Tuning a nanobody against a DUF488 family protein

The starting design is a nanobody that lays its CDR3 along a loop near the C-terminus of a DUF488 family protein from Pseudomonadota, while CDR2 and the framework meet the target's N-terminus. Every structure and effect on binding described here is computed, not measured.

Target sequence: MPREPLIGTFRIGDPGRESDGLRIAATRRPPRGVAKERWTKDGWFDVWLPVIAPSTELLAAHRRLLGEDATWRRFARAYRAEMEKLEPRQTIAFLAHLGQRMRISVGCYCEDEAHCHRSLLRRAIEQRIPGA

Starting nanobody: QVQLVESGGGLVQAGGSLRLSCGASGTTLLVDEFGWYRQASGKQRELVASITSGRITYYADSVKGRFTISRDNAKNTVYLQMNSLKPEDTAVYYCKASIKVGRLYFFYWGQGTQVTVSS

Structure prediction before any mutation:
């Protein structure tokens, strides 16, 4: 059987997996029309954590570039730079400590994990865990 | 509270065998998944083998066919039978237990037991 990754990822809106553990939404906004009390109960996520989401400025710039020849590499570099700021950097360090003690997964709305900041975030957390 | 105690390590000649054990104490909950990890001097820790409470197993390619993981659910204990040992199997072996409480999975680690395989 393939080994489960140390830090999981998920798409918000998909059915949850038991292997997800604590489900952390790395999004700028919570889902529309869903009361906070229903986030866990209806399988969306457990914690909404916008500090590790792309900024509104980055998302707006990325949308403009979609009408041009924007690439994933430009978005990824910008997102990594944002995550080096104090608050997201400290949050990532905390999540790495937490992930050594319990199963956590990070999620967003995007369909394609390979071209979503959740893949970059998972890597950033794993890099702080020995033997990840 | 929850404690993992490894035993069975030691010095063995190449081609020999060892059996590692790891018991989980301080809990009434069945361990959801046990894993054996190893760390050789100067190297990163790596997963060697794992087993779920339903006895679904995983083995790293480097140990397939030589190592066998098993568990006794009544004793909340995991075993690693290591056969045909090679000097490159020399490492500290760590037991990891994943315990499910509700929807959450908590991880616990043993202190490690040294395995040394002489040529």
């Amino acid at each position: 059987m393939p080994r489960e990754p140390l830090i999981g990822t998920f798409r918000i809106g998909d059915p949850g997996r038991e292997s997800d553990g604590l489900r952390i939404a790395a999004t700028r906004r919570p889902p529309r029309g869903v009361a906070k009390e229903r986030w866990t109960k209806d399988g969306w996520f457990d914690v909404w954590l916008p500090v590790i989401a792309p900024s509104t400025e980055l998302l707006a710039a990325h949308r403009r570039l979609l009408g041009e020849d924007a690439t994933w590499r430009r978005f990824a570099r910008a997102y990594r730079a944002e995550m080096e700021k104090l608050e997201p950097r400290q949050t990532i360090a905390f999540l790495a400590h937490l992930g050594q003690r319990m199963r956590i997964s990070v999620g967003c709305y995007c369909e394609d994990e390979a071209h979503c900041h959740r893949s970059l975030l998972r890597r950033a957390i794993e890099q702080r865990i020995p033997g990840a | 509270q929850v404690q993992l105690v490894e035993s069975g390590g030691g010095l063995v000649q190449a081609g020999g065998s060892l059996r590692l054990s790891c018991g989980a104490s301080g809990t009434t909950l069945l361990v959801d998944e046990f894993g054996w990890y190893r760390q050789a001097s100067g190297k990163q820790r790596e997963l060697v083998a794992s087993i779920t409470s339903g006895r679904i197993t995983y083995y790293a390619d480097s140990v397939k066919g030589r190592f066998t993981i098993s568990r006794d659910n009544a004793k909340n204990t995991v075993y690693l039978q290591m056969n045909s040992l090679k000097p490159e199997d020399t490492a500290v072996y760590y037991c990891k237990a994943s315990i499910k409480v509700g929807r959450l999975y908590f991880f616990y680690w043993g202190q490690g037991t040294q395995v040394t395989v002489s040529s």

Numbering is sequential along each chain, without an antibody scheme. Both chains have an Arg103, so ownership matters. The binder's Tyr105 and Phe107 make main-chain hydrogen bonds with target Arg103 and Arg101, respectively, and its Leu104, Phe106 and Phe107 gather around target Met102. Binder Lys100 and Arg103 form salt bridges with target Glu18 and Asp46, while binder Leu47 and Tyr58 rest against target Arg3. Each round modifies the best design so far, the reference, and substitutions always refer to the binder.

Round 1 combines T57N, L104M and F107Y. Thr57 has no steady contact, Leu104 touches target Leu22 and Met102, and Phe107 lies across target residues 101 to 103. The variant is predicted to show reduced binding. It has no reliable pose, so its contacts cannot be read. A hydroxyl on the closely packed ring may be unwelcome, but the three changes cannot be separated.

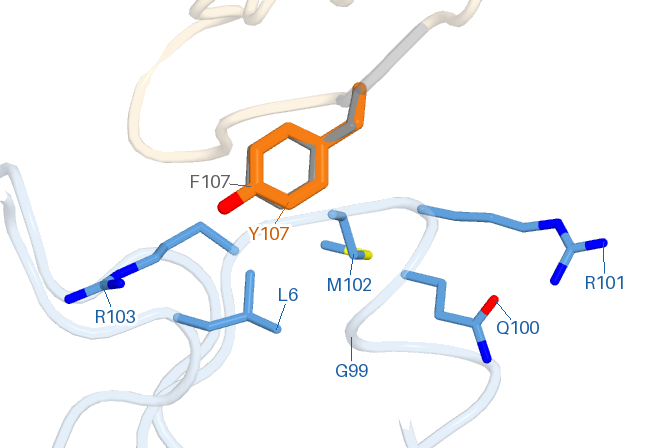
F107Y beside target Leu6 and residues 99 to 103, with the old side chain gray, the new one orange and the target's residues blue. Throughout, dashed lines are the polar contacts of just the one model drawn; some don't hold up in repeat predictions, and the text doesn't count them.

Round 2 tries I56V, Y58I and F107L. Ile56 makes no lasting contact, whereas the rings of Tyr58 and Phe107 cover target Arg3 and the Met102 loop. This variant shows much poorer predicted binding, and no convincing placement emerges. Aromatic faces pack well against arginine, and giving up both rings may cost too much surface.

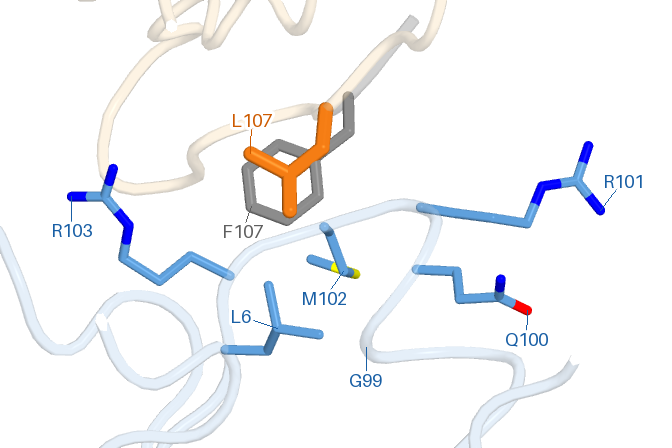
F107L beside target Leu6, Arg101, Met102 and Arg103.

Round 3 makes I56T, F106L and F107L, changing the same noncontacting isoleucine and both phenylalanines on target Met102. The binder is now expected to bind far less readily. Its position is uncertain, leaving open whether the smaller CDR3 side chains or the polar threonine are responsible.

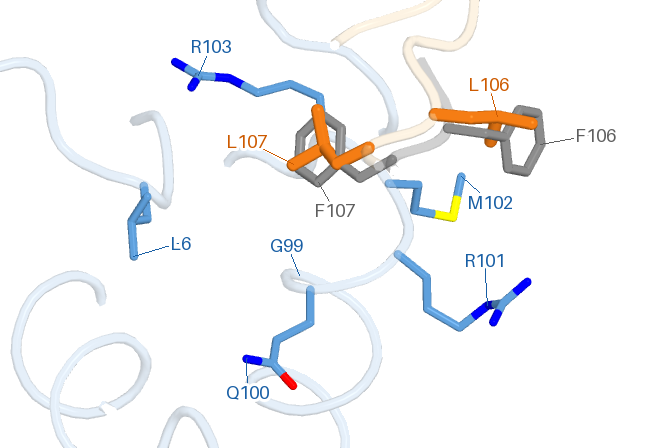
F106L and F107L with target Leu6 and residues 99 to 103.

Round 4 joins F106L and F107L to Y105V, replacing the tyrosine that leans on target Glu18 as well as the rings on Met102. Predicted binding is probably indistinguishable from the reference, which stays in place. Both main-chain hydrogen bonds survive, both new leucines touch Met102, and Val105 packs against target Arg103, although binder Leu104 loses its contacts. The leucine pair is therefore tolerable in some company and cannot by itself explain round 3.

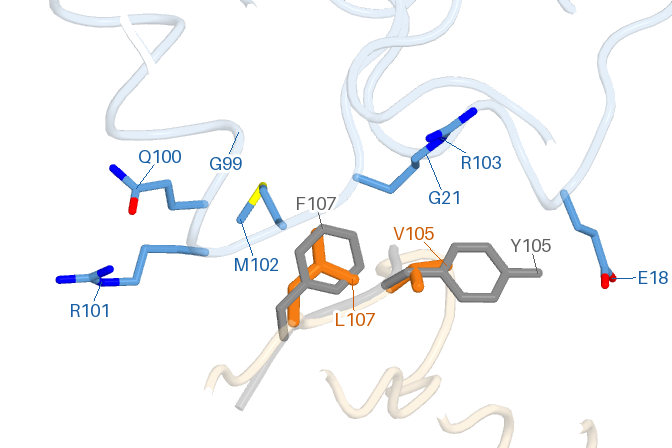
Y105V and F107L near target Glu18, Gly21 and residues 99 to 103.

Round 5 introduces I56L, L104V and F106Y. Ile56 has no regular partner, Leu104 spans target Leu22 and Met102, and Phe106 also touches that methionine. The model gives this variant greatly reduced binding, without a settled pose. A shorter valine and a more polar ring could both suit this greasy patch less well.

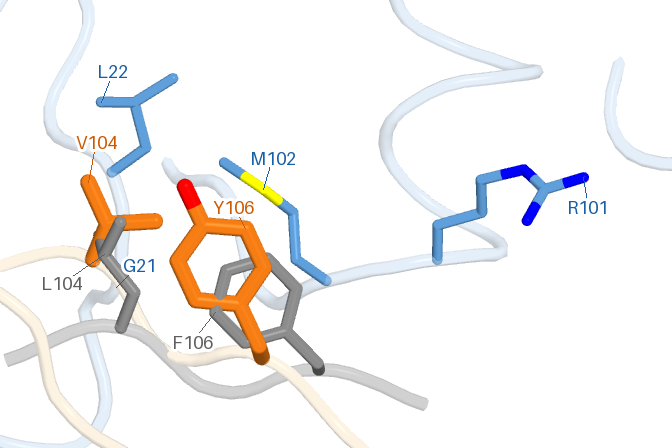
L104V and F106Y near target Gly21, Leu22, Arg101 and Met102.

Round 6 brings Y58T, F106N and F107Y, altering the ring on target Arg3 and the pair around Met102. The variant shows much poorer computed binding and cannot be placed with confidence. Asparagine and tyrosine bring polar groups toward a methionine that offers them little hydrogen bonding, though the missing ring at 58 could matter as much.

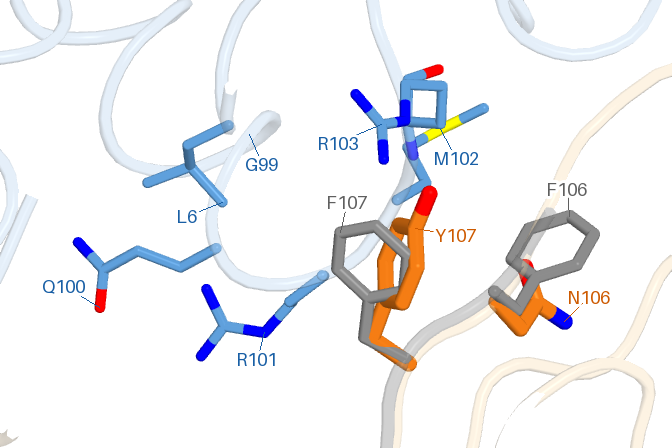
F106N and F107Y laid onto the reference pose, beside target Leu6 and residues 99 to 103.

Round 7 tests Y58D, R103S and F106I, at residues that meet target Arg3, Asp46 and Met102, respectively. The binder is predicted to engage far less readily. Aspartate might in principle pair with Arg3, but no dependable pose appears to support that. Serine also cannot reproduce the salt bridge to Asp46.

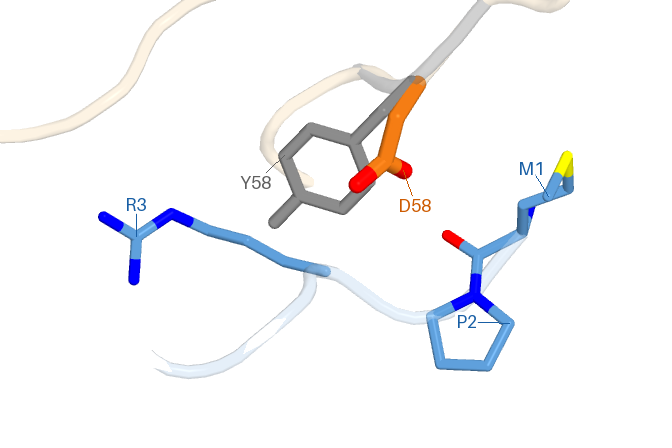
Y58D laid onto the reference pose, beside target Met1, Pro2 and Arg3.

Round 8 applies K100Y, Y105I and F107K. Lys100 and Tyr105 both contact target Glu18, and Phe107 covers the Met102 loop. The prediction is probably much looser than the reference, with no clear docking position. The set removes a salt bridge and brings a positive charge toward target Arg101 and Arg103, either of which could hurt.

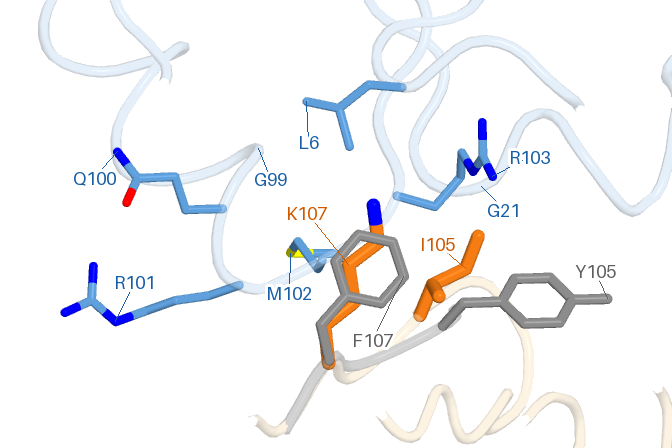
Y105I and F107K laid onto the reference pose, near target Gly21 and residues 99 to 103.

Round 9 makes the single substitution S98A, at a CDR3 serine with no steady target contact. The variant is predicted to show improved binding and becomes the reference. Ala98 makes no steady contact either, but its neighbours adjust. Binder Leu104 reaches target Gly21, Phe107 reaches target Gln100, and Trp109 hydrogen bonds to the Gln100 backbone, while Tyr105 leaves Glu18. The benefit looks indirect, perhaps because a methyl at the base of CDR3 seats the loop better.

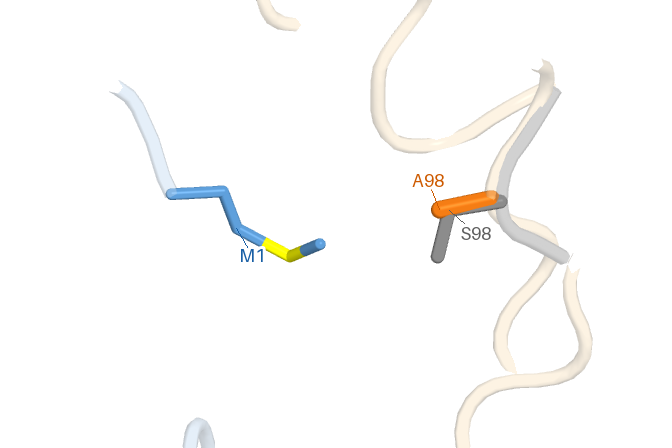
S98A with target Met1.

Round 10 combines Y58F, A98Q and F107M, changing the tyrosine on target Arg3, the noncontacting alanine and the ring that now spans target residues 100 to 103. This variant shows much poorer predicted binding and has no trustworthy pose. Glutamine may crowd the loop's base, or flexible methionine may be a poor substitute for a flat ring.

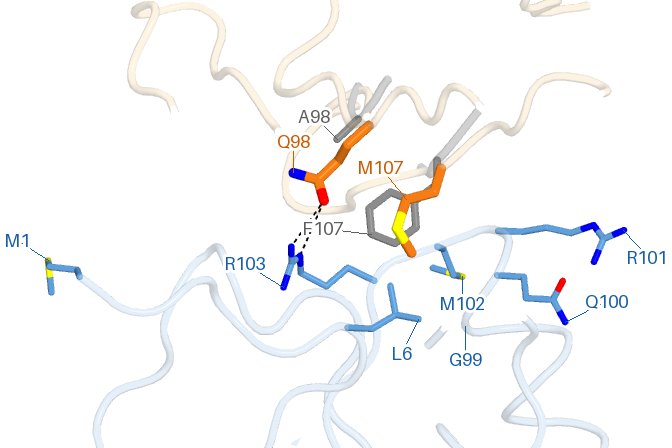
A98Q and F107M near target Met1, Leu6 and residues 99 to 103.

Round 11 tries R103L, L104N and F107E. In the reference, binder Arg103 bonds to target Asp46 and the Gly21 backbone, Leu104 touches Gly21, Leu22 and Met102, and Phe107 covers the target loop. The binder is now expected to bind far less readily, and its placement is unresolved. Putting a hydrocarbon at a polar site and polar groups at packing sites plausibly mismatches all three.

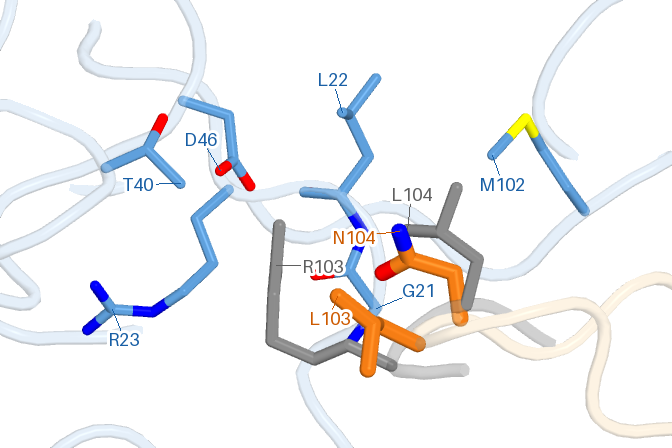
R103L and L104N laid onto the reference pose, near target Gly21, Leu22, Thr40, Asp46 and Met102.

Round 12 tests F106P alone, replacing a ring that rests on target Met102. In the model it is probably looser than the reference. Proline only grazes target Arg101 and Met102. Binder Arg103 gains contact with target Thr40, but Lys100 loses its salt bridge to Glu18 and Leu104 slips off Gly21 and Met102. Proline restricts the backbone, so it may reshape the loop as well as removing surface.

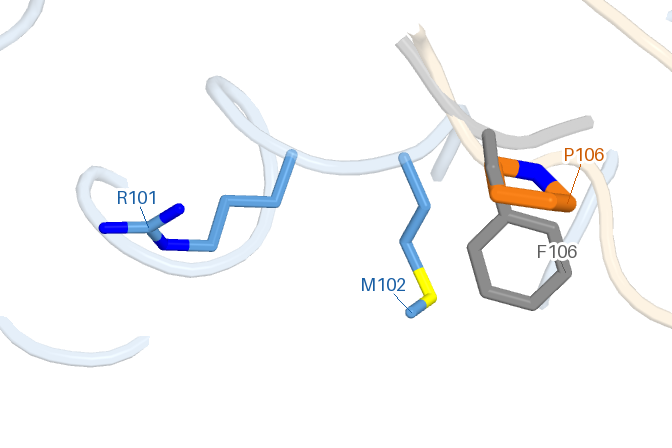
F106P beside target Arg101 and Met102.

Round 13 puts F106P together with L30R and E33D. Phe106 sits on target Met102, while Leu30 and Glu33 in CDR1 have no steady contacts. The variant is predicted to show improved binding, and all three substitutions enter the reference. Arg30 forms a salt bridge with target Glu18, and Asp33 and the existing Asp32 both pair with target Arg103. Binder Arg103 meets Thr40 and Tyr105 returns to Glu18, while the Leu104 contact with Gly21 and the Trp109 hydrogen bond disappear. Proline still makes only glancing contact. Since it was unfavorable alone, the CDR1 pair appears to supply the gain, probably through complementary charges, though their individual shares are unknown.

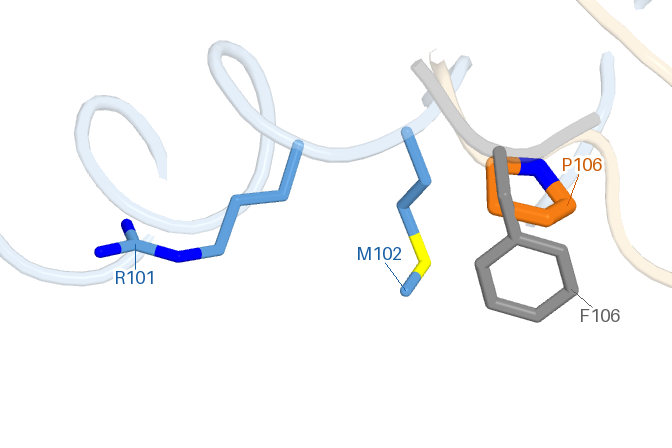
F106P with target Arg101 and Met102.

Round 14 makes R30L, D33E and P106E, changing the residues paired with target Glu18 and Arg103 and the proline skimming Met102. The variant shows much poorer computed binding, with no stable placement. It amounts to the round 9 design with glutamate at 106, which suggests that a charge beside Met102 is costly in addition to undoing the CDR1 changes.

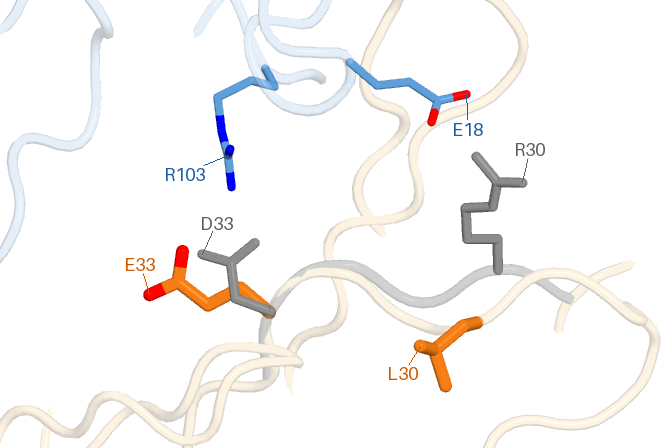
R30L and D33E laid onto the reference pose, beside target Glu18 and Arg103.

Round 15 reverses one charge with R103E, at the binder arginine now resting on target Thr40. The binder is predicted to bind far less readily, and no credible pose remains. This loss belongs to one substitution. Target Asp46, the arginine's earlier partner, is nearby, as is Glu18, so repulsion is a reasonable explanation.

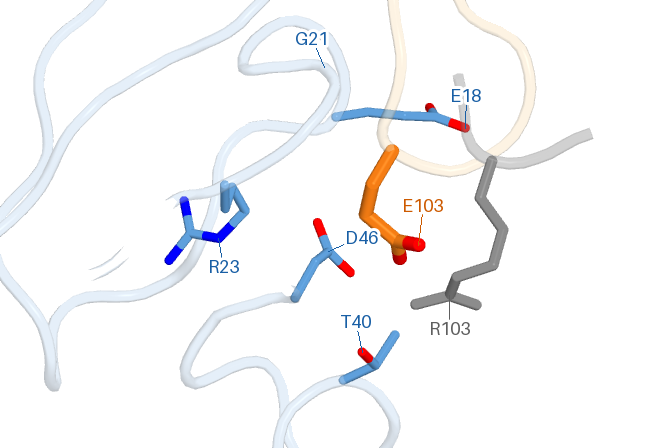
R103E laid onto the reference pose, near target Glu18, Gly21, Arg23, Thr40 and Asp46.

Round 16 introduces Y58N, Y105K and F107L. Tyr58 touches target Arg3, Tyr105 touches Glu18 and bonds to the target Arg103 backbone, and Phe107 now reaches Leu6 as well as residues 100 to 103. The prediction is probably much looser than the reference, and the pose is indeterminate. Stripping three aromatic contacts at once may leave too little packing.

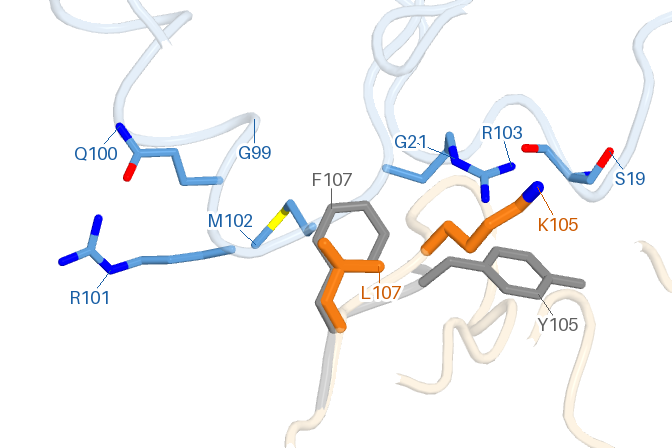
Y105K and F107L laid onto the reference pose, near target Ser19, Gly21 and residues 99 to 103.

Round 17 combines D32R, L104M and Y105K. Asp32 pairs with target Arg103, Leu104 touches Leu22, and Tyr105 lies between Glu18 and that same arginine. The variant is expected to show greatly reduced binding. There is no reliable structure to inspect, but two new positive charges near target Arg103 would plausibly repel it.

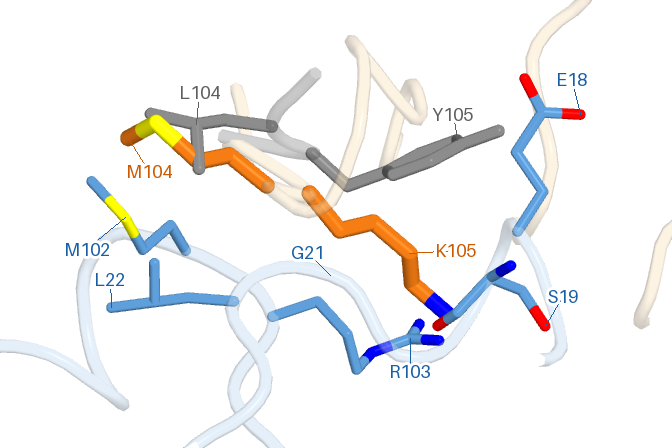
L104M and Y105K laid onto the reference pose, near target Glu18, Leu22, Met102 and Arg103.

Round 18 tries D32N, R55G and Y105M. Asp32 and Tyr105 both engage target Arg103, the tyrosine also touching Glu18, while Arg55 in CDR2 has no steady partner. This variant shows better predicted binding and becomes the reference. Asn32 gives up the salt bridge and only brushes target Glu18 and Ser19, and Gly55 makes no steady contact. Met105 keeps the main-chain hydrogen bond and packs along target Arg103, as valine did. An uncharged, flexible chain may suit the arginine's aliphatic stem, but no substitution is isolated and the contacts do not fully explain the gain.

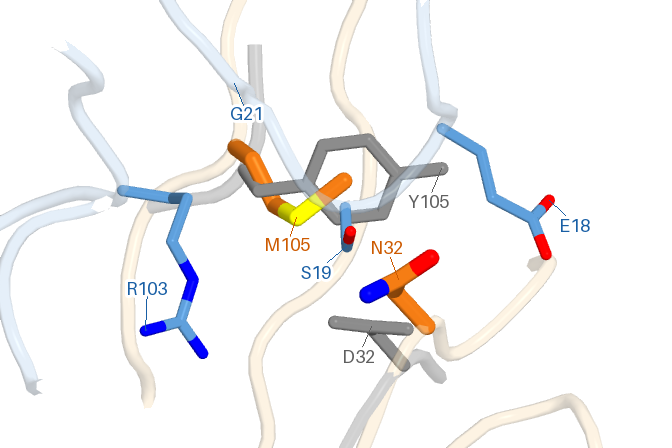
D32N and Y105M near target Glu18, Ser19, Gly21 and Arg103.

The round 18 design is the best overall, carrying L30R, D32N, E33D, R55G, S98A, Y105M and F106P. Its predicted binding is far better than the start's, although confidence in the modelled interface is only moderate.

Final nanobody: QVQLVESGGGLVQAGGSLRLSCGASGTTLRVNDFGWYRQASGKQRELVASITSGGITYYADSVKGRFTISRDNAKNTVYLQMNSLKPEDTAVYYCKAAIKVGRLMPFYWGQGTQVTVSS

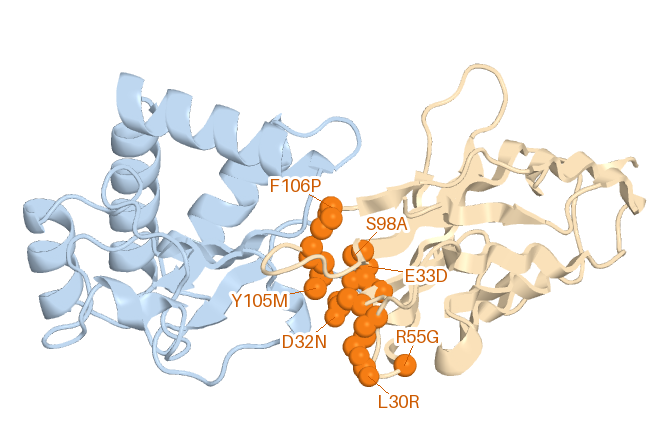
The final complex, with the target pale blue, the binder pale orange and side chains that differ from the start as orange spheres.

The predictions favor a binder whose CDR3 pairs its main chain with target Arg101 and Arg103 through positions 107 and 105. Phenylalanine at 107 gives broad packing from target Leu6 to the Met102 loop, leucine at 104 covers Met102, and an uncharged chain such as methionine at 105 lies along target Arg103. Around this core they favor Asp33 paired with that arginine, the binder's own Arg103 against Thr40, Leu47 and Tyr58 on the target's N-terminus, and a small alanine at 98. Arg30 arrives with a gain, but its bridge to Glu18 is not a steady feature of the final model.

They argue against an acid at binder position 103 and against proline at 106 without the accompanying CDR1 changes. More tentatively, since the evidence comes from combined substitutions, they disfavor positive charges facing target Arg103, polar side chains around Met102 and replacing Tyr58.